A phenylalanine on a helix toward the target's C-terminal end is the landmark of this site, with a tryptophan and a methionine nearby and acidic side chains alongside. The target is a bacterial HTH arsR-type domain-containing protein, and the binder is a 94-residue minibinder that meets it with its third and fourth helices.

Target sequence: MTTDQLSATFAALADPTRRAILARLATGEASVNELAEPFPVSLQAVSKHLKVLERAGLISRSRTAQWRPCRLEAAPLGDVSAWVERYRRFWEGGFDRMEEHLAELQKGEHDA

Starting binder: SNYRREAREKGLDLDFVEEFMSKPLAEQLFMIMALLFRVASLRDETRRALAAGDSATASRALSEARATFAYVVFFAALLAENLEEQYERTGQPQ

In silico complex, binder last:
């Protein structure tokens, strides 16, 4: 998962309606009408949420079936683990450098 | 199970780990990403405190950043394992 893909995934998951849509799709595919039924929003608003999820790669839609049902795509979820592991060294290195600066600051306080 | 033992070995709060495990996959992913945002915020707070010479704030924020990142690493691995298991059993994520 690239940095741009990670950002898209974060943005897609920041909205509680989009998270509820994904939770519903985890139990099976659904049409836009079926996904909109439990929410007090228009079908147009639901469609905008679905475009965000599709651009993030978290869902796919049938191009040919009646009502174009949506399905949950699991691959980006697995990509988060790979992304975290790939960048772990850089995060830990940053913490180590800040720890060194902190130690220097604390020495100055005690020496004073 | 094995994740409970691993959490205890790593010094992680088992109640928080169980909360994570109780969520659907989409909510688990959101929790991981929310923790990543918290790590970034704590990193920025640490940098600001160091620049201001505020060692008490820097020490607290850095310790929290490291602890939060440990949960990110642990939860990301659990998410990947649970997803693979669910896909093998059903062909669909939960």
């Amino acid at each position: 998962m690239t940095t741009d893909q990670l950002s898209a995934t974060f943005a897609a998951l920041a909205d509680p309606t989009r998270r509820a849509i994904l939770a519903r799709l985890a139990t099976g595919e659904a049409s836009v009408n079926e996904l909109a039924e439990p929410f007090p929003v228009s079908l147009q608003a639901v469609s905008k949420h679905l475009k965000v999820l599709e651009r993030a790669g978290l869902i796919s839609r049938s191009r040919t079936a009646q009502w174009r049902p949506c399905r949950l795509e699991a691959a980006p979820l697995g990509d988060v683990s790979a992304w975290v592991e790939r960048y772990r060294r850089f995060w830990e290195g940053g913490f180590d450098r800040m720890e060194e600066h902190l130690a220097e600051l604390q020495k100055g306080e005690h020496d004073a | 199970s094995n994740y409970r033992r691993e959490a205890r070995e790593k010094g992680l709060d088992l109640d928080f780990v169980e909360e994570f495990m109780s969520k659907p996959l989409a909510e688990q992913l959101f929790m991981i990403m929310a923790l990543l945002f918290r790590v970034a915020s704590l990193r920025d707070e640490t940098r600001r405190a160091l620049a201001a010479g505020d060692s008490a704030t820097a020490s607290r924020a850095l310790s929290e950043a490291r602890a939060t990142f440990a949960y990110v690493v642990f939860f990301a691995a659990l998410l990947a394992e649970n997803l693979e298991e669910q896909y093998e059993r059903t062909g669909q994520p939960q």

Every structure and verdict here comes from computation, and none from measurement. Each round alters the reference, the best design so far, and substitutions carry forward only when the variant becomes the new reference.

Problem: Binder Met33, on helix 3, rests against target Thr9 and Phe10. Is predicted complex formation favoured or disfavoured by Met33→Phe?

Solution: Neither; it is about the same. The ring also reaches target Leu6, Leu13 and Val80, but touching more of this patch brings no evident benefit.

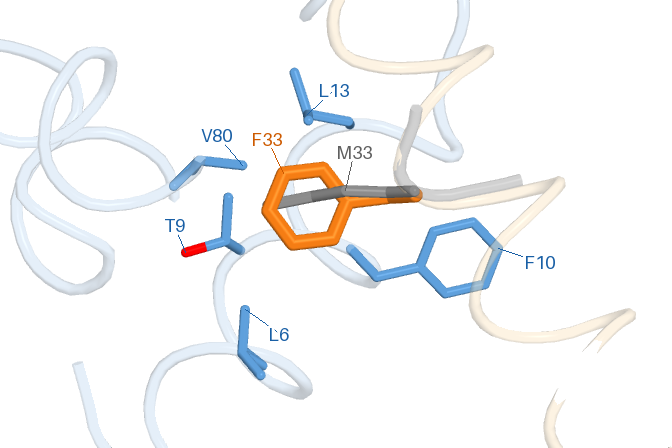
Met33→Phe, with the old side chain gray, the new one orange, and target Leu6, Thr9, Phe10, Leu13 and Val80 blue. In every panel, a dashed line is a polar contact in that particular model; the text goes by what most predictions agree on, which may be fewer bonds.

Problem: Binder Phe37, a turn further along, also lies against target Phe10. How should Phe37→Leu rank in predicted binding?

Solution: Level with the reference. Leucine only grazes Phe10, which suggests that the contact between the rings is dispensable.

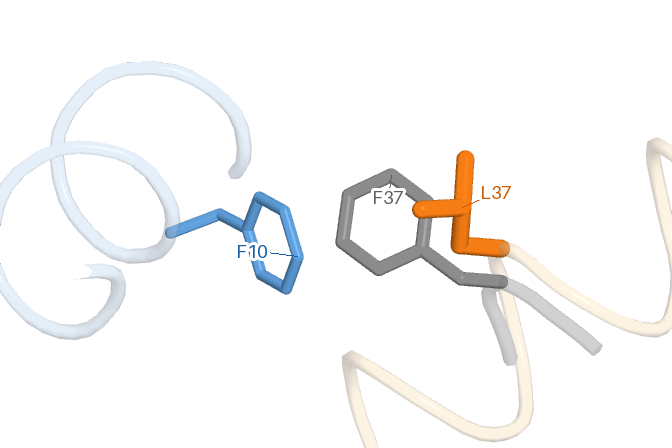
Phe37→Leu beside target Phe10.

Problem: Binder Leu62, on helix 4, nestles among target Phe95, Met98 and Glu99. If the budget covers only variants expected to improve binding, does Leu62→Trp qualify?

Solution: It doesn't; predicted binding drops sharply. The variant cannot be placed reliably on the target, perhaps because a space that fits leucine cannot hold the much larger indole.

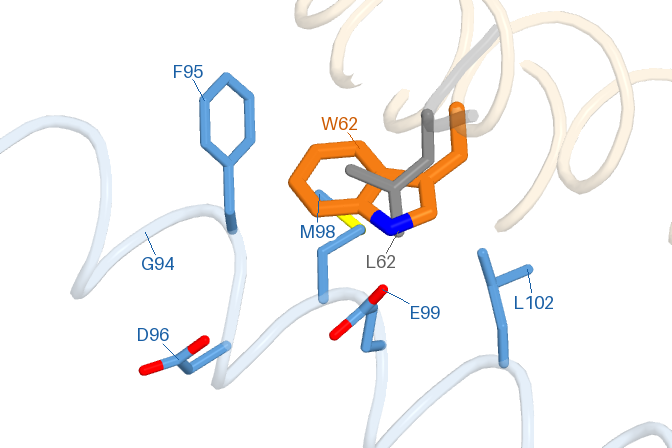
Leu62→Trp with target Phe95, Met98, Glu99 and Leu102.

Problem: Binder Met33 touches target Thr9 and shares Phe10 with binder Phe37. Does predicted binding rise after Met33→Tyr + Phe37→Val?

Solution: No, it stays flat. Tyr33 keeps only Phe10, and Val37 makes no lasting contact. This patch appears tolerant of different side-chain shapes.

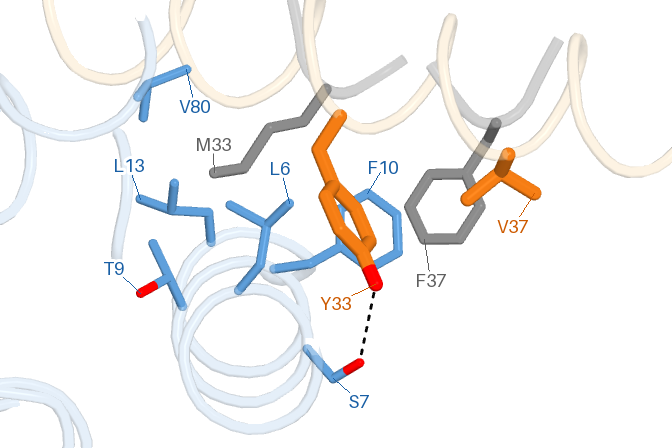
Met33→Tyr + Phe37→Val near target Thr9, Phe10 and Leu13.

Problem: Binder Glu27, on helix 3, forms a salt bridge with target Arg19, while binder Asp54, in a loop, skims target Leu105. True or false: Glu27→Arg + Asp54→Leu costs some predicted binding.

Solution: True, binding is predicted to weaken. Arg27 puts a positive charge beside Arg19, and Leu54 still only skims Leu105. Repulsion in place of attraction is the likely cause, although the substitutions are not tested separately.

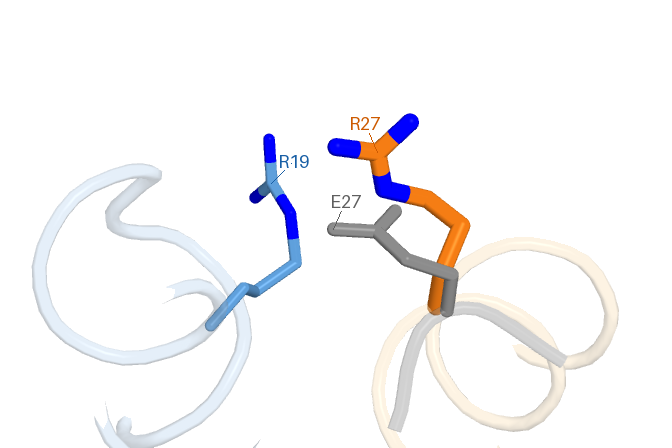
Glu27→Arg beside target Arg19.

Problem: On helix 3, binder Leu29 presses against target Leu13, Leu77 and Val80, and binder Ala34 brushes target Phe10. Does Leu29→Ala + Ala34→Ser hurt or help modelled binding?

Solution: It helps greatly, and this variant becomes the reference. Both new residues touch the target only lightly. Elsewhere, binder Phe30 gains target Phe10, binder Met33 trades target Thr9 for Val80, and binder Gln86 hydrogen-bonds to the backbone of target Ala26. Less bulk at position 29 may let the helices settle better, but neither substitution can be credited alone.

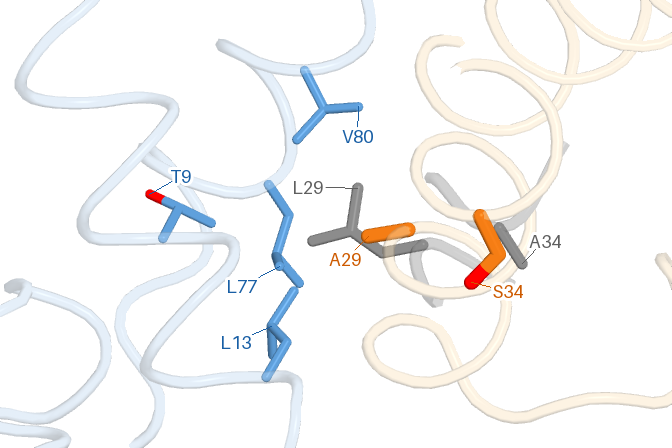
Leu29→Ala + Ala34→Ser with target Thr9, Leu13, Leu77 and Val80.

Problem: Binder Glu27 still pairs with target Arg19. Is predicted complex formation favoured or disfavoured by Glu27→Asp?

Solution: Favoured, and Asp27 joins the reference. The salt bridge persists, and binder Met33 regains target Thr9. The shorter acid may hold the charge pair at a spacing that better suits the surrounding packing.

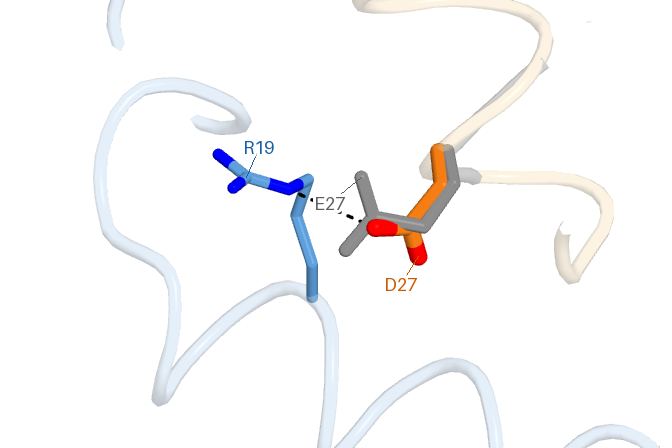
Glu27→Asp beside target Arg19.

Problem: Binder Ala29 now sits against target Leu77. Where should Ala29→Asp rank in predicted binding?

Solution: Far below the reference. Aspartate contacts target Leu13, Leu77 and Val80, and binder Gln86 loses its hydrogen bond to the target backbone. Burying a charge among nonpolar side chains is probably costly, and the added bulk may crowd the site as well.

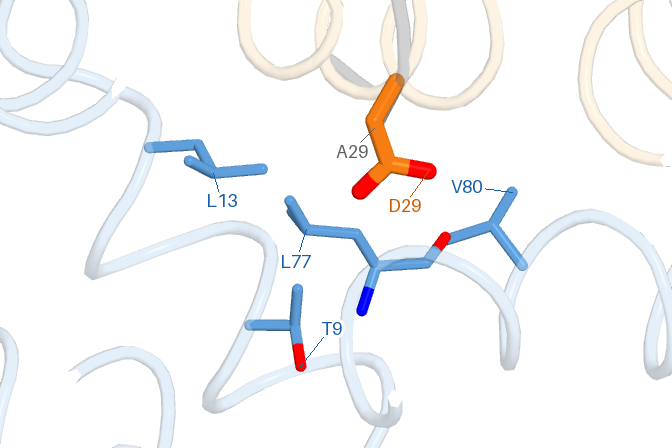
Ala29→Asp among target Thr9, Leu13, Leu77 and Val80.

Problem: Binder Ala40, on helix 3, just reaches target Trp91, and binder Ala65, on helix 4, lies against target Phe95. Does Ala40→Phe + Ala65→Tyr earn a place in a budget reserved for predicted gains?

Solution: It doesn't; computed binding falls steeply. Phe40 meets target Trp83 and Trp91, and Tyr65 meets Phe95 and Met98. However, binder Val39 loses Trp91 and Phe95, and binder Arg43 loses Trp91. Together the new rings seem to displace packing that already fits.

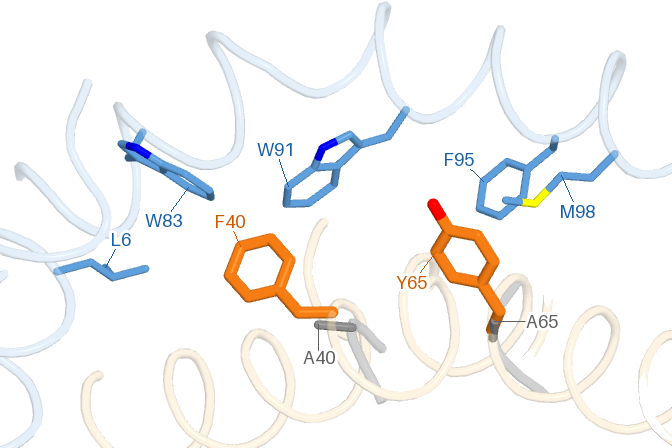
Ala40→Phe + Ala65→Tyr with target Trp83, Trp91, Phe95 and Met98.

Problem: On helix 4, binder Arg66 leans on target Phe95, hydrogen-bonds to its backbone, and forms salt bridges with Asp96 and Glu99. Binder Val73 touches target Arg88. Determine whether predicted binding rises after Arg66→Tyr + Val73→Tyr.

Solution: No, it falls a long way. Tyr66 touches Phe95 and hydrogen-bonds to Glu99, and Tyr73 hydrogen-bonds to Arg88. These neutral contacts probably cannot replace the salt bridges and backbone bond, though bulk at position 73 may also contribute.

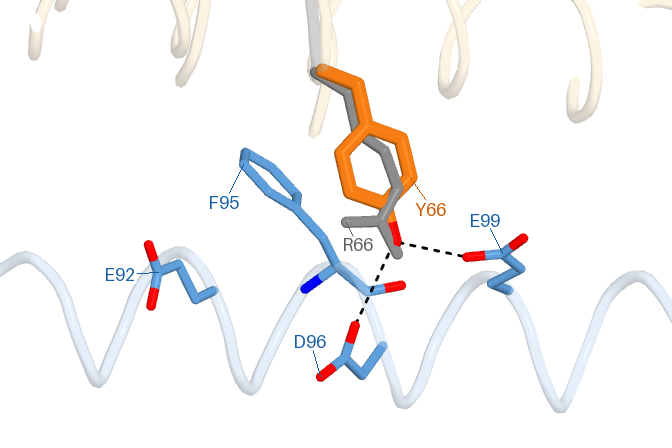
Arg66→Tyr with target Glu92, Phe95, Asp96 and Glu99.

Problem: Binder Ala58, on helix 4, grazes target Leu102, while binder Arg66 engages target Phe95, Asp96 and Glu99. True or false: Ala58→Tyr + Arg66→Ala is expected to cost binding.

Solution: True, and the predicted loss is large. No dependable bound arrangement emerges, so new contacts cannot be read. Removing the arginine is again a plausible cause, but so is crowding by Tyr58.

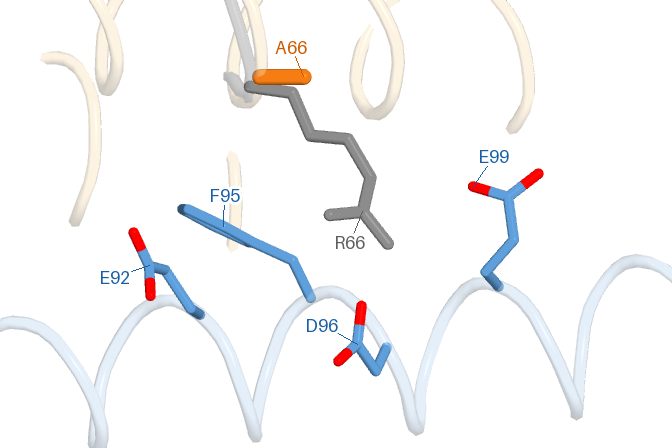
Arg66→Ala, overlaid on the reference pose, with target Glu92, Phe95, Asp96 and Glu99.

Problem: Binder Gln86, late in helix 4, hydrogen-bonds to the backbone of target Ala26. Say whether Gln86→Trp hurts or helps predicted binding.

Solution: It helps, and Trp86 enters the reference. Tryptophan keeps the hydrogen bond and spreads over target Ala26, Leu72 and Ala74. Indole offers both a hydrogen-bond donor and a broad nonpolar face, which likely explains the gain.

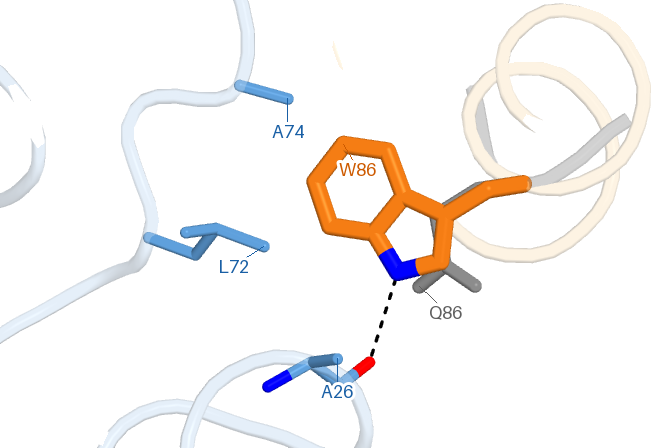
Gln86→Trp with target Ala26, Leu72 and Ala74.

Problem: Binder Ala40 skims target Trp91, and binder Phe69, on helix 4, contacts target Arg88, Trp91, Glu92 and Phe95. Does Ala40→Ser + Phe69→Tyr favour or disfavour the modelled complex?

Solution: Neither. Ser40 stays at the fringe of Trp91, and Tyr69 retains Trp91 and Phe95. Keeping one residue small and the other aromatic seems sufficient.

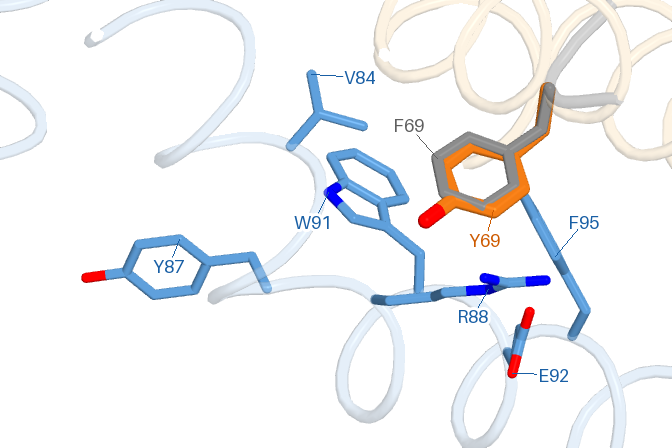
Phe69→Tyr with target Arg88, Trp91, Glu92 and Phe95.

Problem: Binder Arg47, on helix 3, scarcely reaches target Met98. How should Arg47→Gln rank in computed binding?

Solution: Level with the reference. Glutamine is just as peripheral, so the charge here apparently matters little.

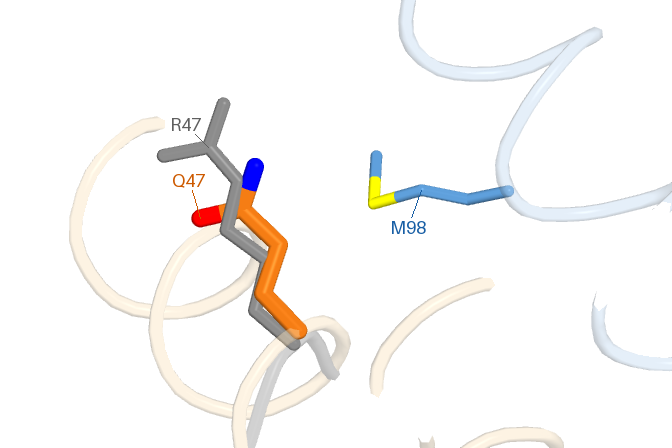
Arg47→Gln near target Met98.

Problem: Binder Ser55, at the start of helix 4, touches target Leu105 and hydrogen-bonds to Glu109. With funds only for predicted improvements, does Ser55→Trp qualify?

Solution: It doesn't; expected binding is flat. Tryptophan covers target Leu102, Leu105, Gln106 and Glu109, but the hydrogen bond disappears, as does the salt bridge from binder Arg66 to target Glu99. Gains and losses may cancel.

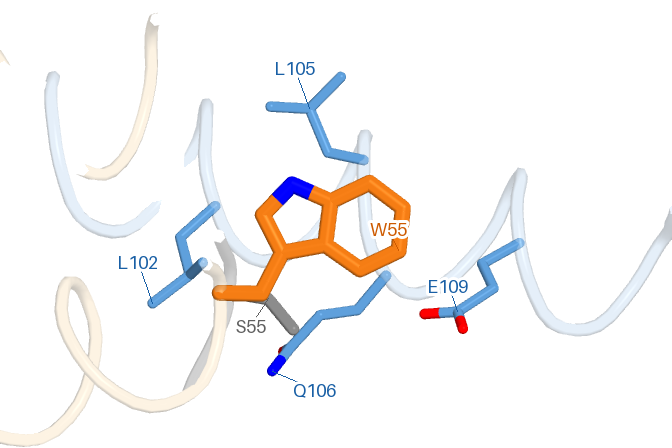
Ser55→Trp with target Leu102, Leu105, Gln106 and Glu109.

Problem: Binder Ser59, a turn along, rests on target Leu102. Does predicted binding rise after Ser59→Tyr?

Solution: No, it holds steady. The ring finds no partner beyond Leu102. Binder Arg66 again loses its bridge to target Glu99, suggesting that this particular pairing is not essential.

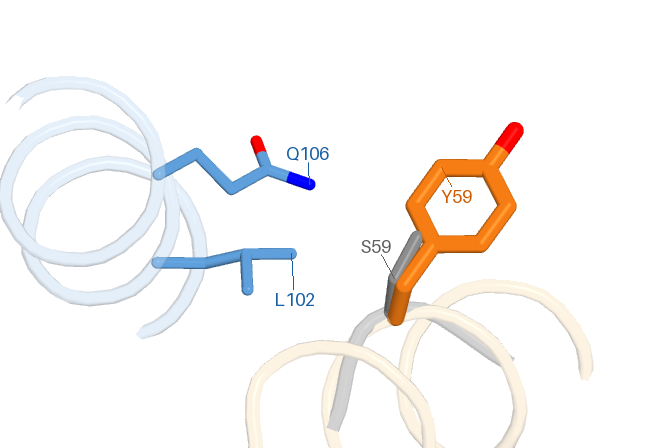
Ser59→Tyr beside target Leu102 and Gln106.

Problem: The binder's own Ala26, on helix 3, contacts target Leu22, and its Asp54 brushes target Leu105. True or false: Ala26→Gln + Asp54→Glu sacrifices some predicted binding.

Solution: False; binding is predicted to stay about the same. Gln26 hydrogen-bonds to the backbone of target Arg19 and touches Arg19, Leu22, Ala23 and Leu77, while Glu54 remains marginal. The contacts do not explain why no gain follows.

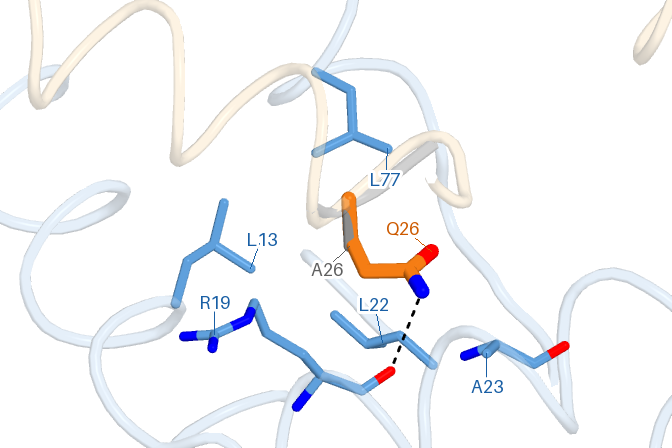
Ala26→Gln with target Arg19, Leu22, Ala23 and Leu77.

The best design overall carries Glu27→Asp + Leu29→Ala + Ala34→Ser + Gln86→Trp. It ranks far above the start in predicted binding, and its interface is modelled with confidence.

Final binder: SNYRREAREKGLDLDFVEEFMSKPLADQAFMIMSLLFRVASLRDETRRALAAGDSATASRALSEARATFAYVVFFAALLAENLEEWYERTGQPQ

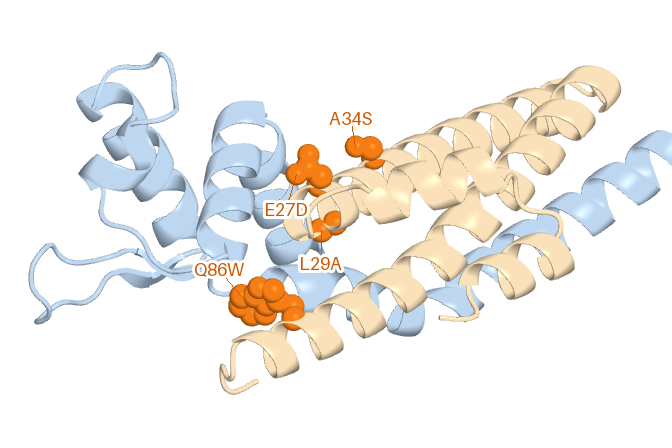
The final complex, with the target pale blue, the binder pale orange, and side chains that differ from the start as orange spheres.

Against this target, the predictions favour a snug nonpolar fit around target Trp91, Phe95 and Met98. The binder supplies it through Val39, Leu62, small residues at 40 and 65, and an aromatic ring at 69. They also favour complementary charges: an acid at binder position 27, preferably aspartate, facing target Arg19, and probably arginine at 66 beside target Asp96, although that residue is only ever replaced alongside another. Binder Ala29 and Ser34 are favoured as a pair, and tryptophan at 86 adds packing while preserving a backbone hydrogen bond.

The changes to avoid in the binder are tryptophan at 62, a buried acid at 29, large rings at 40 and 65 together, and probably a positive charge at 27. Positions 26, 33, 37, 47, 55 and 59 accept the substitutions tried without predicted gain, so extra contacts alone are a poor reason to prefer a design.